# Nanobody substitutions against a phage head-tail connector protein

The target is a phage gp6-like head-tail connector protein from Oceanobacillus, possibly one domain of it.

Target sequence: MLSLVKQFLRLDEHYEHDDELLKHLIATAQDYLKNATGQEFDKEKHIHKQIVILLVTSWYENRNTAIAQELDRTLTSMLLQAGLIKNE

Starting nanobody: QVQLVESGGGLVQAGGSLRLSCTASGRTSSIYSMAWFRQAPGKEREFLATVLWSNDEEYYMDSVKGRFTISRDKGKNTVYLQMDSLKPEDTAVYYCTAYAASPYQSQYWGQGTQVTVSS

Predicted structure:
């Protein structure tokens, strides 16, 4: 997952400064998936990979703001479609 | 929602130690990890350390490994940062953050606590 996340963020593979941050964010997103859906992360499921990537990229790109960012509309739709959150 | 309150910052001489605390309140069952960042004036916010709620796995920025230790108290929804062998370059505002997945907000920040290390 780390290599794939770096590709999505357009980070050079040799840029290792944020590797520990990215590993932690990946693990956190995978824990979210497990606890919200009961499903273990499955690297063969595109929806699982997309959810992890979107969470990690949202957290990574907004790390410099003092104000939390809302999840974008696309990520919210994917979480609903995958059964991770409920529309109330 | 989740509210985070940091404490324990202050002025310390080089070589000294501080212990920071961050307590989460509100909808804390949605938290999957908590982390410490810091920001010196004019710099990007820098990741320091994190602990995962599910398995207590810890991640550290290489520059603080061996000097800083993250820990937590599950019963109080509190995370700690023990900072030893402090250096003037550790001077910054230290922020606690929590990662959660709600429909509308995935990350929460505290207001920060100032740490100043004098030579």
């Amino acid at each position: 997952m780390l290599s794939l996340v770096k590709q999505f963020l357009r980070l050079d593979e040799h840029y290792e400064h944020d590797d520990e941050l990215l590993k932690h964010l990946i693990a956190t997103a995978q824990d979210y998936l497990k606890n919200a859906t009961g499903q273990e992360f499955d690297k063969e499921k595109h929806i699982h990979k997309q959810i992890v990537i979107l969470l990690v990229t949202s957290w990574y790109e907004n790390r410099n703001t003092a104000i939390a960012q809302e999840l974008d509309r696309t990520l919210t739709s994917m979480l609903l479609q995958a059964g991770l959150i409920k529309n109330e | 929602q989740v509210q985070l309150v940091e404490s324990g910052g202050g002025l310390v001489q080089a070589g000294g130690s501080l212990r920071l605390s961050c307590t989460a309140s509100g909808r804390t069952s949605s938290i999957y990890s908590m982390a410490w960042f810091r920001q010196a004036p004019g710099k990007e916010r820098e990741f320091l350390a994190t602990v995962l709620w599910s398995n207590d796995e810890e991640y550290y920025m290489d520059s603080v490994k061996g000097r800083f230790t993250i820990s937590r108290d599950k019963g109080k929804n509190t995370v700690y940062l023990q900072m030893d062998s402090l250096k003037p370059e550790d001077t910054a505002v230290y922020y606690c953050t929590a990662y959660a997945a709600s429909p509308y907000q995935s990350q929460y920040w505290g207001q920060g606590t100032q740490v100043t290390v004098s030579s």

Both the structures and the binding outcomes described here are computed from modelled complexes of nanobody and target, not measured. Residues are numbered sequentially along each chain.

1. Are Thr50 to Ile, Ser54 to Gly and Tyr104 to Arg, made together in the starting nanobody, predicted to strengthen or weaken binding to the target? Predicted to weaken it, so the starting nanobody stays the working design. In CDR2, Thr50 rests against the target's His24 and Ser54 hydrogen-bonds to its Asp31. Tyr104, in CDR3, only grazes Gln69, Glu70 and Leu71. The model gives the variant no dependable placement, so its new contacts can't be read. Ile50 may be part of the trouble, being bulkier than threonine and lacking its hydroxyl beside polar His24, but the three changes are not separated.

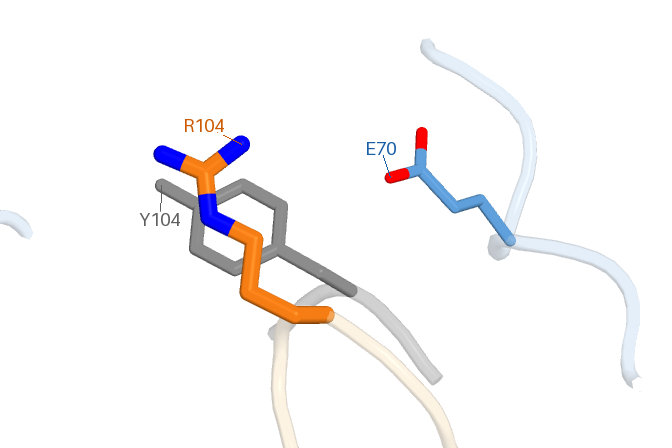
Tyr104 to Arg laid onto the earlier design's pose, with the old side chain in gray, the new one in orange and the target's Glu70 in blue. These views use one predicted model apiece and draw its polar contacts as dashes; the text counts only contacts that most of the models share.

2. Does the trio Leu52 to Arg, Tyr59 to Trp and Ser102 to Asn reduce binding to the target? No, it is predicted to increase it, and all three substitutions enter the working design. In CDR2, Leu52 lies against the target's Ala27; Arg52 keeps that contact and adds a salt bridge with Asp31. Trp59 still covers His24, though the neighbouring contact with Lys23 drops out. In CDR3, residue 102 makes only light contact either way, first with Leu71, then with Tyr32 as well. The new pairing of opposite charges is the clearest gain, but whether it drives the improvement can't be told from a trio.

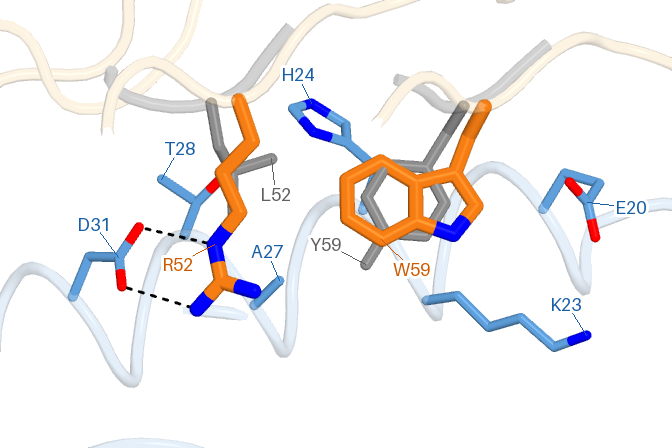
Tyr59 to Trp and Leu52 to Arg, near the target's Glu20, Lys23, His24, Ala27, Thr28 and Asp31.

3. Up, down, or flat: predicted binding after Ser33 to Glu, Tyr99 to Asn and Ser106 to Thr? Down, and by a large margin; the working design is unchanged. Before the round, Tyr99 in CDR3 lies against the target's His24, Thr28 and Trp59. Ser106, also in CDR3, hydrogen-bonds to Trp59 and rests against it, while Ser33 in CDR1 just reaches Thr28. No reliable pose comes back for the variant. A likely contributor is Asn99, which is smaller than tyrosine and has no aromatic ring to cover the same surface, although the blame can't be assigned within the group.

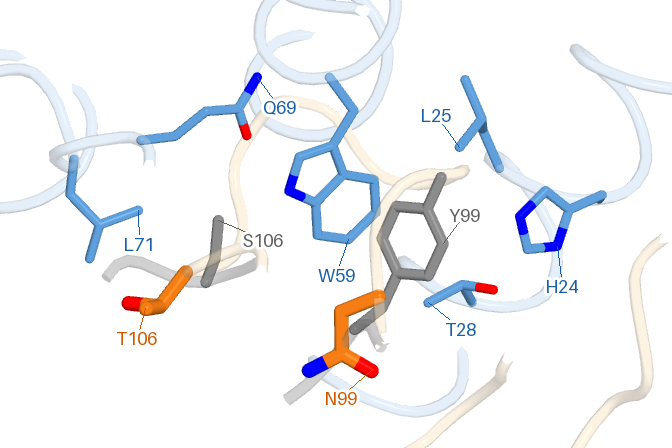
Ser106 to Thr and Tyr99 to Asn laid onto the earlier design's pose, near the target's His24, Leu25, Thr28, Trp59, Gln69 and Leu71.

4. Would Tyr32 to Asp, Tyr99 to Leu and Tyr104 to Phe together strengthen how the binder grips the target? No, they are predicted to weaken the grip greatly, and none is kept. Tyr32, in CDR1, sits among the target's Thr28, Asp31, Tyr32 and Asn35. Tyr99 covers His24, Thr28 and Trp59, and Tyr104 meets Leu71 through a bond between the two backbones. The variant's own contacts can't be trusted. One plausible reason for the loss is that Asp32 brings a negative charge close to the target's Asp31, where like charges repel, but Tyr99 changes in the same round.

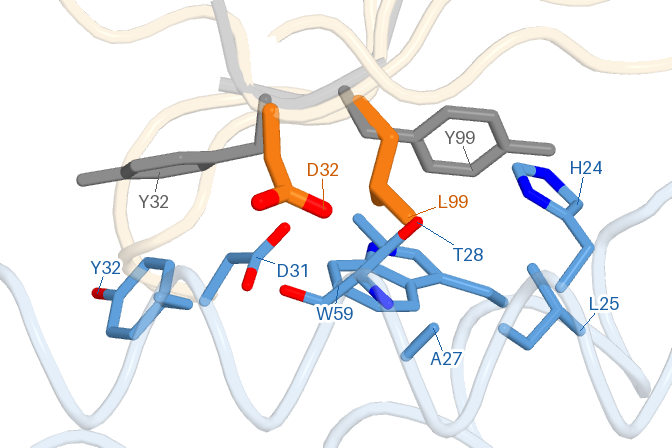
Tyr32 to Asp and Tyr99 to Leu laid onto the earlier design's pose, near the target's His24, Leu25, Ala27, Thr28, Asp31, Tyr32 and Trp59.

5. Assume Thr50 to Ser were introduced alone. Is binding to the target predicted to drop? No, it's predicted to rise, and Ser50 joins the working design. Thr50 rests against the target's His24 without a hydrogen bond. Ser50 keeps the contact and gains a hydrogen bond to the same histidine, while framework Trp109 loses its contact with Ala66. As the only substitution in the round, this one earns the credit. The added polar contact is the likely reason, perhaps helped by serine's smaller size.

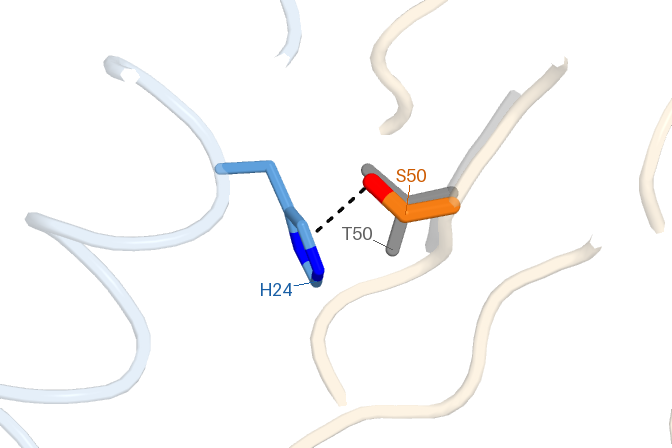
Thr50 to Ser beside the target's His24.

6. Could Tyr104 to Phe boost the affinity of the binder for the target? No, predicted binding stays level, and tyrosine remains in the working design. Tyr104 has no lasting contact with the target at this stage, and Phe104 does little more than skim Asp72. The two side chains differ only by a hydroxyl group. With no steady contact resting on that group, its removal would be expected to matter little.

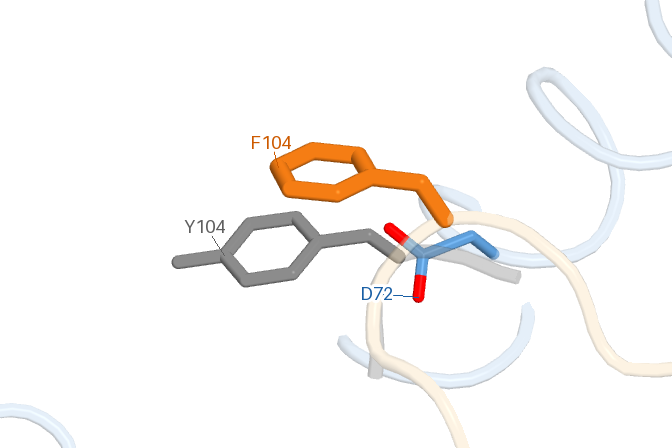
Tyr104 to Phe near the target's Asp72.

7. Are Ser50 to Gln, Ala101 to Val and Gln107 to Ile predicted to strengthen or weaken binding? Predicted to weaken it severely, so the working design stands. Ser50 starts with both a hydrogen bond to the target's His24 and close contact with it. In CDR3, Ala101 lightly meets Tyr32 and Asn35, and Gln107 lies against Trp59. The altered complex has no placement firm enough to show what replaces these contacts. Gln50 is much longer than serine and may crowd His24, but the other two changes could share the damage.

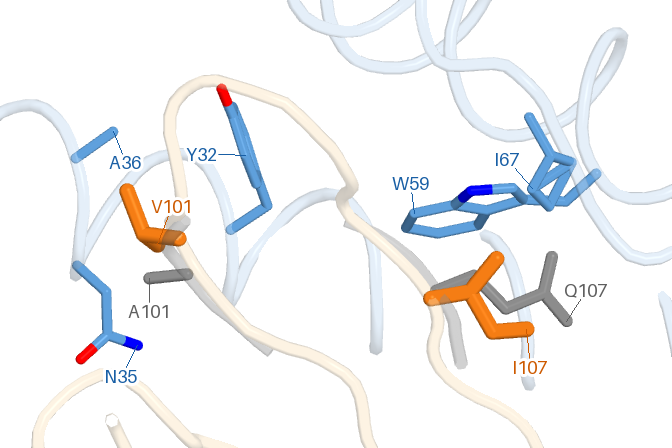
Gln107 to Ile and Ala101 to Val, near the target's Tyr32, Asn35, Ala36, Trp59 and Ile67.

8. Does Ala35 to Pro, on its own, reduce binding to the target? Yes, it is predicted to reduce it, and alanine stays. Ala35, in CDR1, has only a slight contact with the target's His24. Pro35 settles more fully against that histidine, and Ala101 gains contact with the target's Tyr32. These contacts look better, not worse, so they don't explain the result. Proline also stiffens the backbone, a possible cost that contacts alone would not reveal.

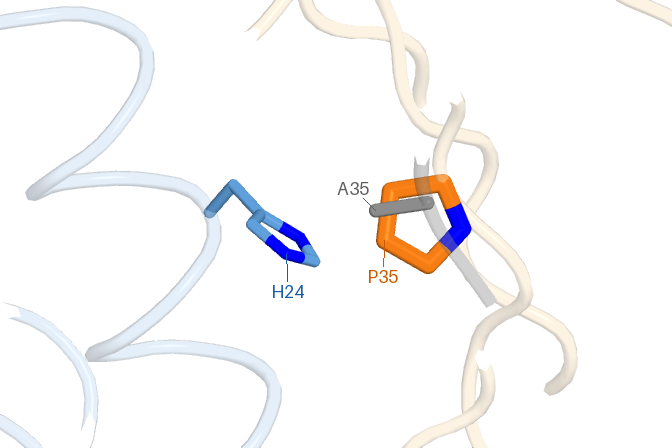
Ala35 to Pro beside the target's His24.

9. Up, down, or flat: predicted binding after Ser50 to Ile, Tyr99 to Val and Tyr104 to Asn? Far down, and the working design is unchanged. The round replaces Ser50, with its hydrogen bond to the target's His24, and Tyr99, which lies against His24, Leu25, Thr28 and Trp59. Tyr104 has no stable contact to lose. Once more the variant can't be placed with confidence. Val99 is small and has no aromatic ring, so it probably covers much less of the target than tyrosine does, though Ile50 may also contribute.

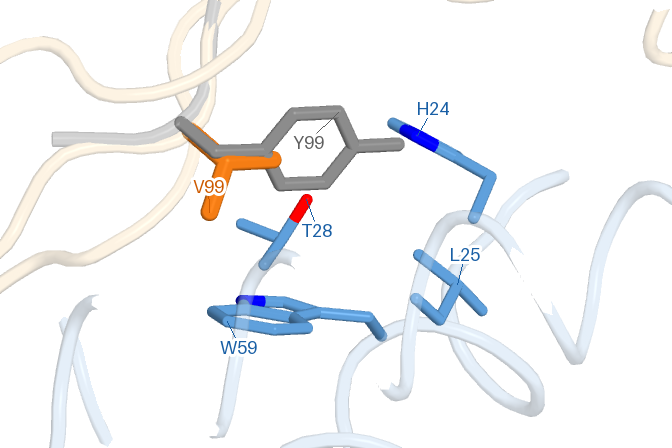
Tyr99 to Val laid onto the earlier design's pose, near the target's His24, Leu25, Thr28 and Trp59.

10. Would Tyr32 to Leu, Ser50 to Thr and Trp59 to Tyr strengthen how the binder grips the target? No, binding is predicted to stay roughly where it was, and none of the three is adopted. Leu32 gives up a hydrogen bond to the target's Asn35 but still touches Asp31, Tyr32 and Asn35, and adds Thr28. Thr50 keeps both the hydrogen bond and the contact with His24. Tyr59 holds on to Lys23 and His24 but loses Ala27, and framework Phe47 loses His24. Small gains and losses may simply cancel here.

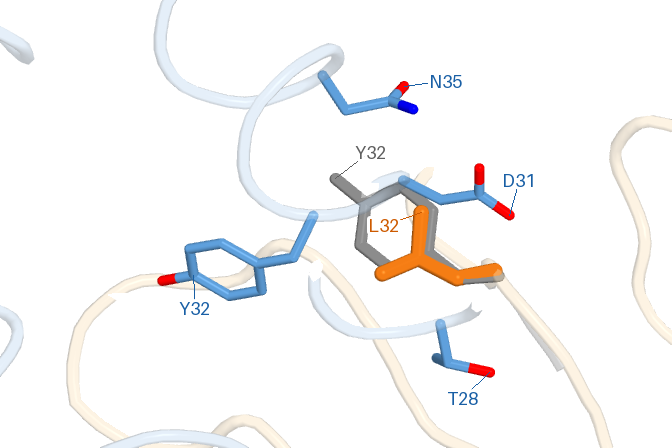
Tyr32 to Leu near the target's Thr28, Asp31, Tyr32 and Asn35.

11. Assume Arg52 to Asn, Trp59 to Tyr and Gln105 to Val were introduced. Is binding to the target predicted to drop? Yes, predicted to drop, and the working design keeps its residues. Asn52 loses the salt bridge with the target's Asp31 and has only faint contacts around it. Tyr59 retains Lys23, His24 and Ala27. Val105, in CDR3, moves from grazing Gln69 to resting against Tyr32, Trp59 and Leu75, and Tyr104 gains Gln69 and Asp72. Against that, Ser106 loses its hydrogen bond to Trp59, while Arg45 and Glu44 in the framework lose contacts with Asn64. Asparagine carries no charge to pair with Asp31, which may explain part of the loss.

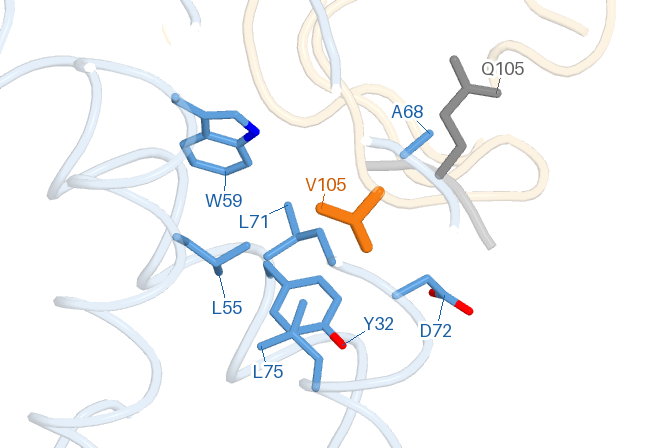
Gln105 to Val near the target's Tyr32, Leu55, Trp59, Ala68, Leu71, Asp72 and Leu75.

12. Could Tyr32 to Leu, Arg52 to Leu and Asn102 to Ser boost the affinity of the binder for the target? Yes, the trio is predicted to boost binding, and all three changes are carried forward. Positions 52 and 102 thereby return to their starting residues. Leu32 trades a hydrogen bond to the target's Asn35 for contact with Thr28, keeping its other neighbours. Leu52 gives up the salt bridge but lies against Ala27 and Asp31. The backbone of Ser102 now hydrogen-bonds to Tyr32, and Ala101 reaches Asn35. Phe47 loses His24 and Gln107 loses Trp59. Nonpolar leucine may suit the surface around Ala27, but the gain belongs to the trio.

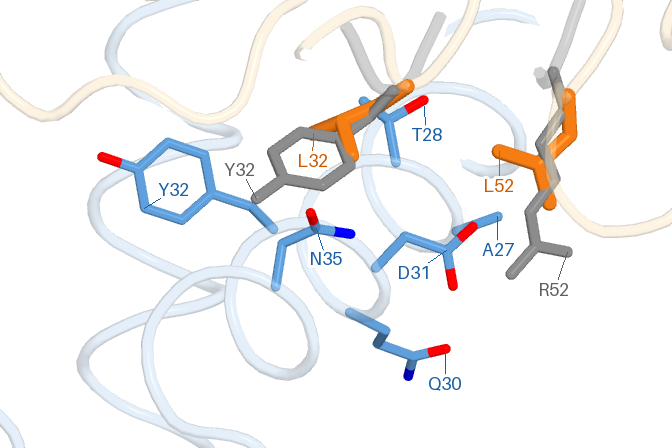
Tyr32 to Leu and Arg52 to Leu, near the target's Ala27, Thr28, Gln30, Asp31, Tyr32 and Asn35.

13. Is Ala101 to Gln predicted to strengthen or weaken binding to the target? Neither; predicted binding stays about the same, and alanine is retained. Ala101 rests against the target's Asn35. Gln101 keeps that contact and extends to Tyr32. The longer polar side chain is evidently tolerated in the model, but its extra contact brings no predicted benefit.

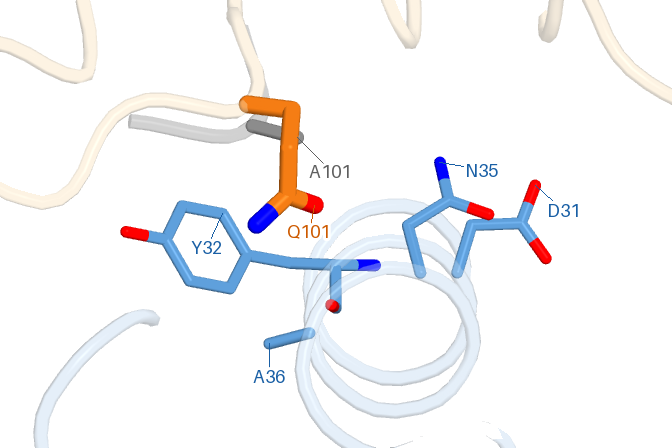
Ala101 to Gln near the target's Asp31, Tyr32, Asn35 and Ala36.

14. Does the combination of Ser33 to Gly, Ser54 to Gln and Ala101 to Pro reduce binding? Yes, it is predicted to reduce it heavily, and the working design is kept. Three contacts are at stake: Ser33's hydrogen bond to the target's Thr28, Ser54's hydrogen bond to Asp31, and Ala101's contact with Asn35. The variant's pose is too uncertain to say which survive. Glycine has no side chain with which to replace the serine's bond to Thr28, a possible part of the loss, but the round does not isolate it.

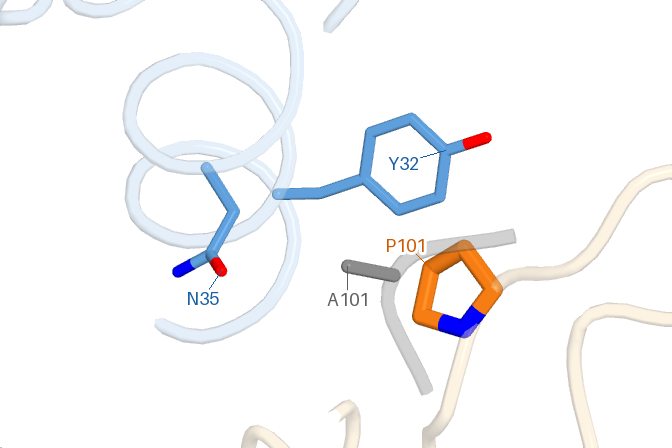
Ala101 to Pro laid onto the earlier design's pose, near the target's Tyr32 and Asn35.

15. Up, down, or flat: predicted binding after Leu32 to Val, Ser50 to Glu and Tyr104 to His? Down by a wide margin, with nothing carried forward. Leu32 begins in contact with the target's Thr28, Asp31, Tyr32 and Asn35, Ser50 is bonded to His24, and Tyr104 merely brushes Asp72. The new arrangement is not modelled reliably. Glu50 is larger than serine and charged, so it may fit poorly where a small hydroxyl side chain sat. Val32, shorter than leucine, could matter too.

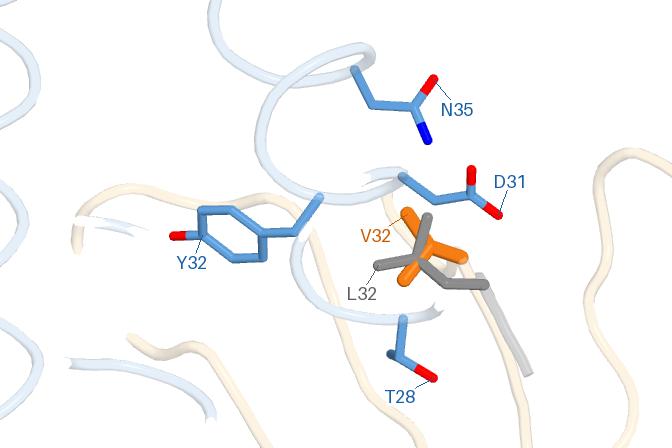
Leu32 to Val near the target's Thr28, Asp31, Tyr32 and Asn35.

16. Would Ser54 to Gln, Tyr104 to Gln and Ser106 to Thr strengthen how the binder grips the target? No, predicted binding holds steady, and the working design is left as it is. Gln54 loses the hydrogen bond to the target's Asp31 and finds no lasting replacement. Gln104 swaps a faint contact with Asp72 for one with Gln69. Thr106 keeps both the hydrogen bond and the contact with Trp59, and adds Leu71. Threonine shares serine's hydroxyl, which fits the bond's survival, and its added contact may offset the loss at position 54.

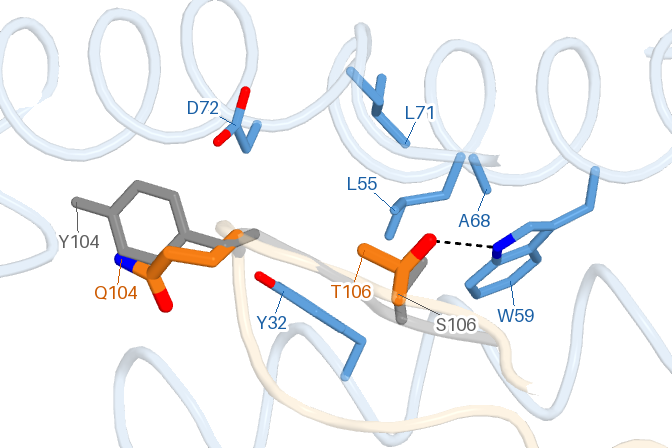
Ser106 to Thr and Tyr104 to Gln, near the target's Tyr32, Leu55, Trp59, Ala68, Leu71 and Asp72.

17. Assume Leu52 to Pro, Ala100 to Asp and Ser102 to Thr were introduced. Is binding to the target predicted to drop? Yes, predicted to drop, so all three are set aside. Pro52 loses the target's Ala27 and scarcely reaches Asp31. Asp100 touches Tyr32 as lightly as alanine did, and Thr102 no longer makes the backbone hydrogen bond to Tyr32. Phe47, Ala101 and Gln107 gain contacts with His24, Tyr32 and Trp59 respectively, evidently without making up the difference. Proline's side chain is smaller than leucine's, which may explain the thinner contact at 52.

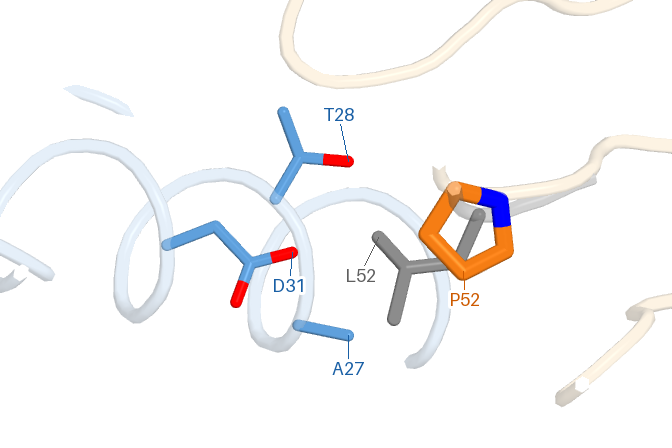
Leu52 to Pro near the target's Ala27, Thr28 and Asp31.

18. Could Leu52 to Tyr, Ser54 to Asn and Gln107 to Leu boost the affinity of the binder for the target? No, they are predicted to reduce it sharply, and the working design remains. Leu52 lies against the target's Ala27 and Asp31, Ser54 hydrogen-bonds to Asp31, and Gln107 has a marginal contact with Trp59. What the variant does instead is unclear, as its pose is unreliable. Tyrosine is bulkier than leucine and may not fit the space beside Ala27, but the round cannot single it out.

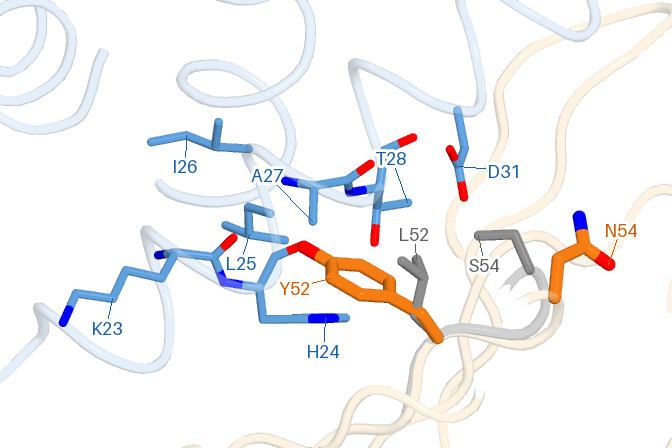
Leu52 to Tyr and Ser54 to Asn laid onto the earlier design's pose, near the target's Lys23, His24, Leu25, Ile26, Ala27, Thr28 and Asp31.

19. Are Trp59 to Asp, Ser102 to Asn and Ser106 to Glu predicted to strengthen or weaken binding? Predicted to weaken it, and the working design is retained. Asp59 still meets the target's His24 but loses Lys23 and Ala27, and it sits close to Glu20, whose matching negative charge would be expected to repel it. Asn102 loses the backbone hydrogen bond to Tyr32. Glu106 loses the hydrogen bond to Trp59, though it touches Trp59 and Leu71. Tyr99 also loses His24. New contacts from Ser33 to His24, Phe37 to Leu21 and Arg45 to Asn64 do not rescue the prediction.

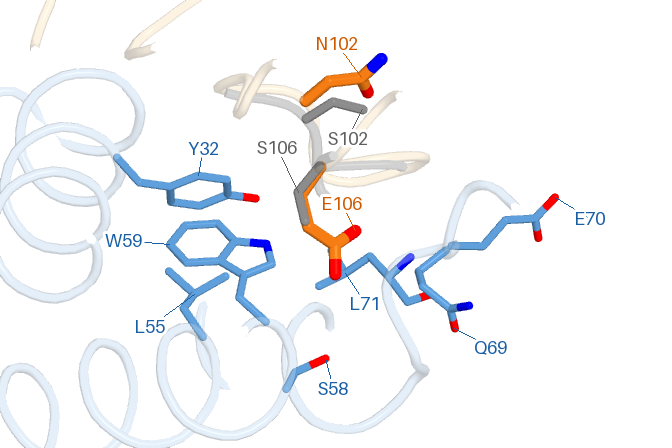
Ser106 to Glu and Ser102 to Asn, near the target's Tyr32, Leu55, Ser58, Trp59, Gln69, Glu70 and Leu71.

Which design comes out best overall? It is the one formed in round 12, predicted to bind far better than the starting nanobody. It differs from the start at three positions: Leu32, Ser50 and Trp59. Its modelled interface carries only moderate confidence.

Final design: QVQLVESGGGLVQAGGSLRLSCTASGRTSSILSMAWFRQAPGKEREFLASVLWSNDEEWYMDSVKGRFTISRDKGKNTVYLQMDSLKPEDTAVYYCTAYAASPYQSQYWGQGTQVTVSS

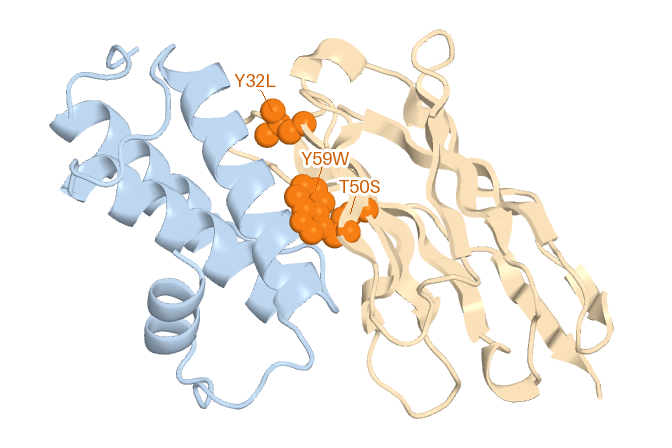
The whole final complex, with the target in pale blue, the binder in pale orange and the side chains that differ from the start as orange spheres.

What does this target want from a binder? The predictions favor a small hydroxyl side chain at position 50, facing the target's His24. Serine beats threonine there when tested alone, while isoleucine, glutamine and glutamate appear only in losing groups. They also favor keeping Tyr99, whose ring spans His24, Leu25, Thr28 and Trp59: asparagine, leucine and valine all arrive with large predicted losses, though never alone.

Around the target's Ala27 and Asp31, leucine is the favored choice at positions 32 and 52. Tyr32 and Arg52 also served in earlier working designs, so these preferences are not absolute. At 59, a large aromatic side chain looks suitable, whether tryptophan or tyrosine. Ser33, bonded to Thr28, is best left alone on present evidence, and position 106 seems to want serine or threonine to hold Trp59.

Some positions look forgiving. Phe104 and Gln101 leave predicted binding level, and the bond from Ser54 to Asp31 may be dispensable, since one group without it holds steady.

What should be avoided? Chiefly negative charge near the target's Glu20 and Asp31, and proline at 35, which costs predicted binding by itself. Proline at 52 or 101 is also suspect, though seen only in groups. More contacts alone are no guarantee of a better prediction.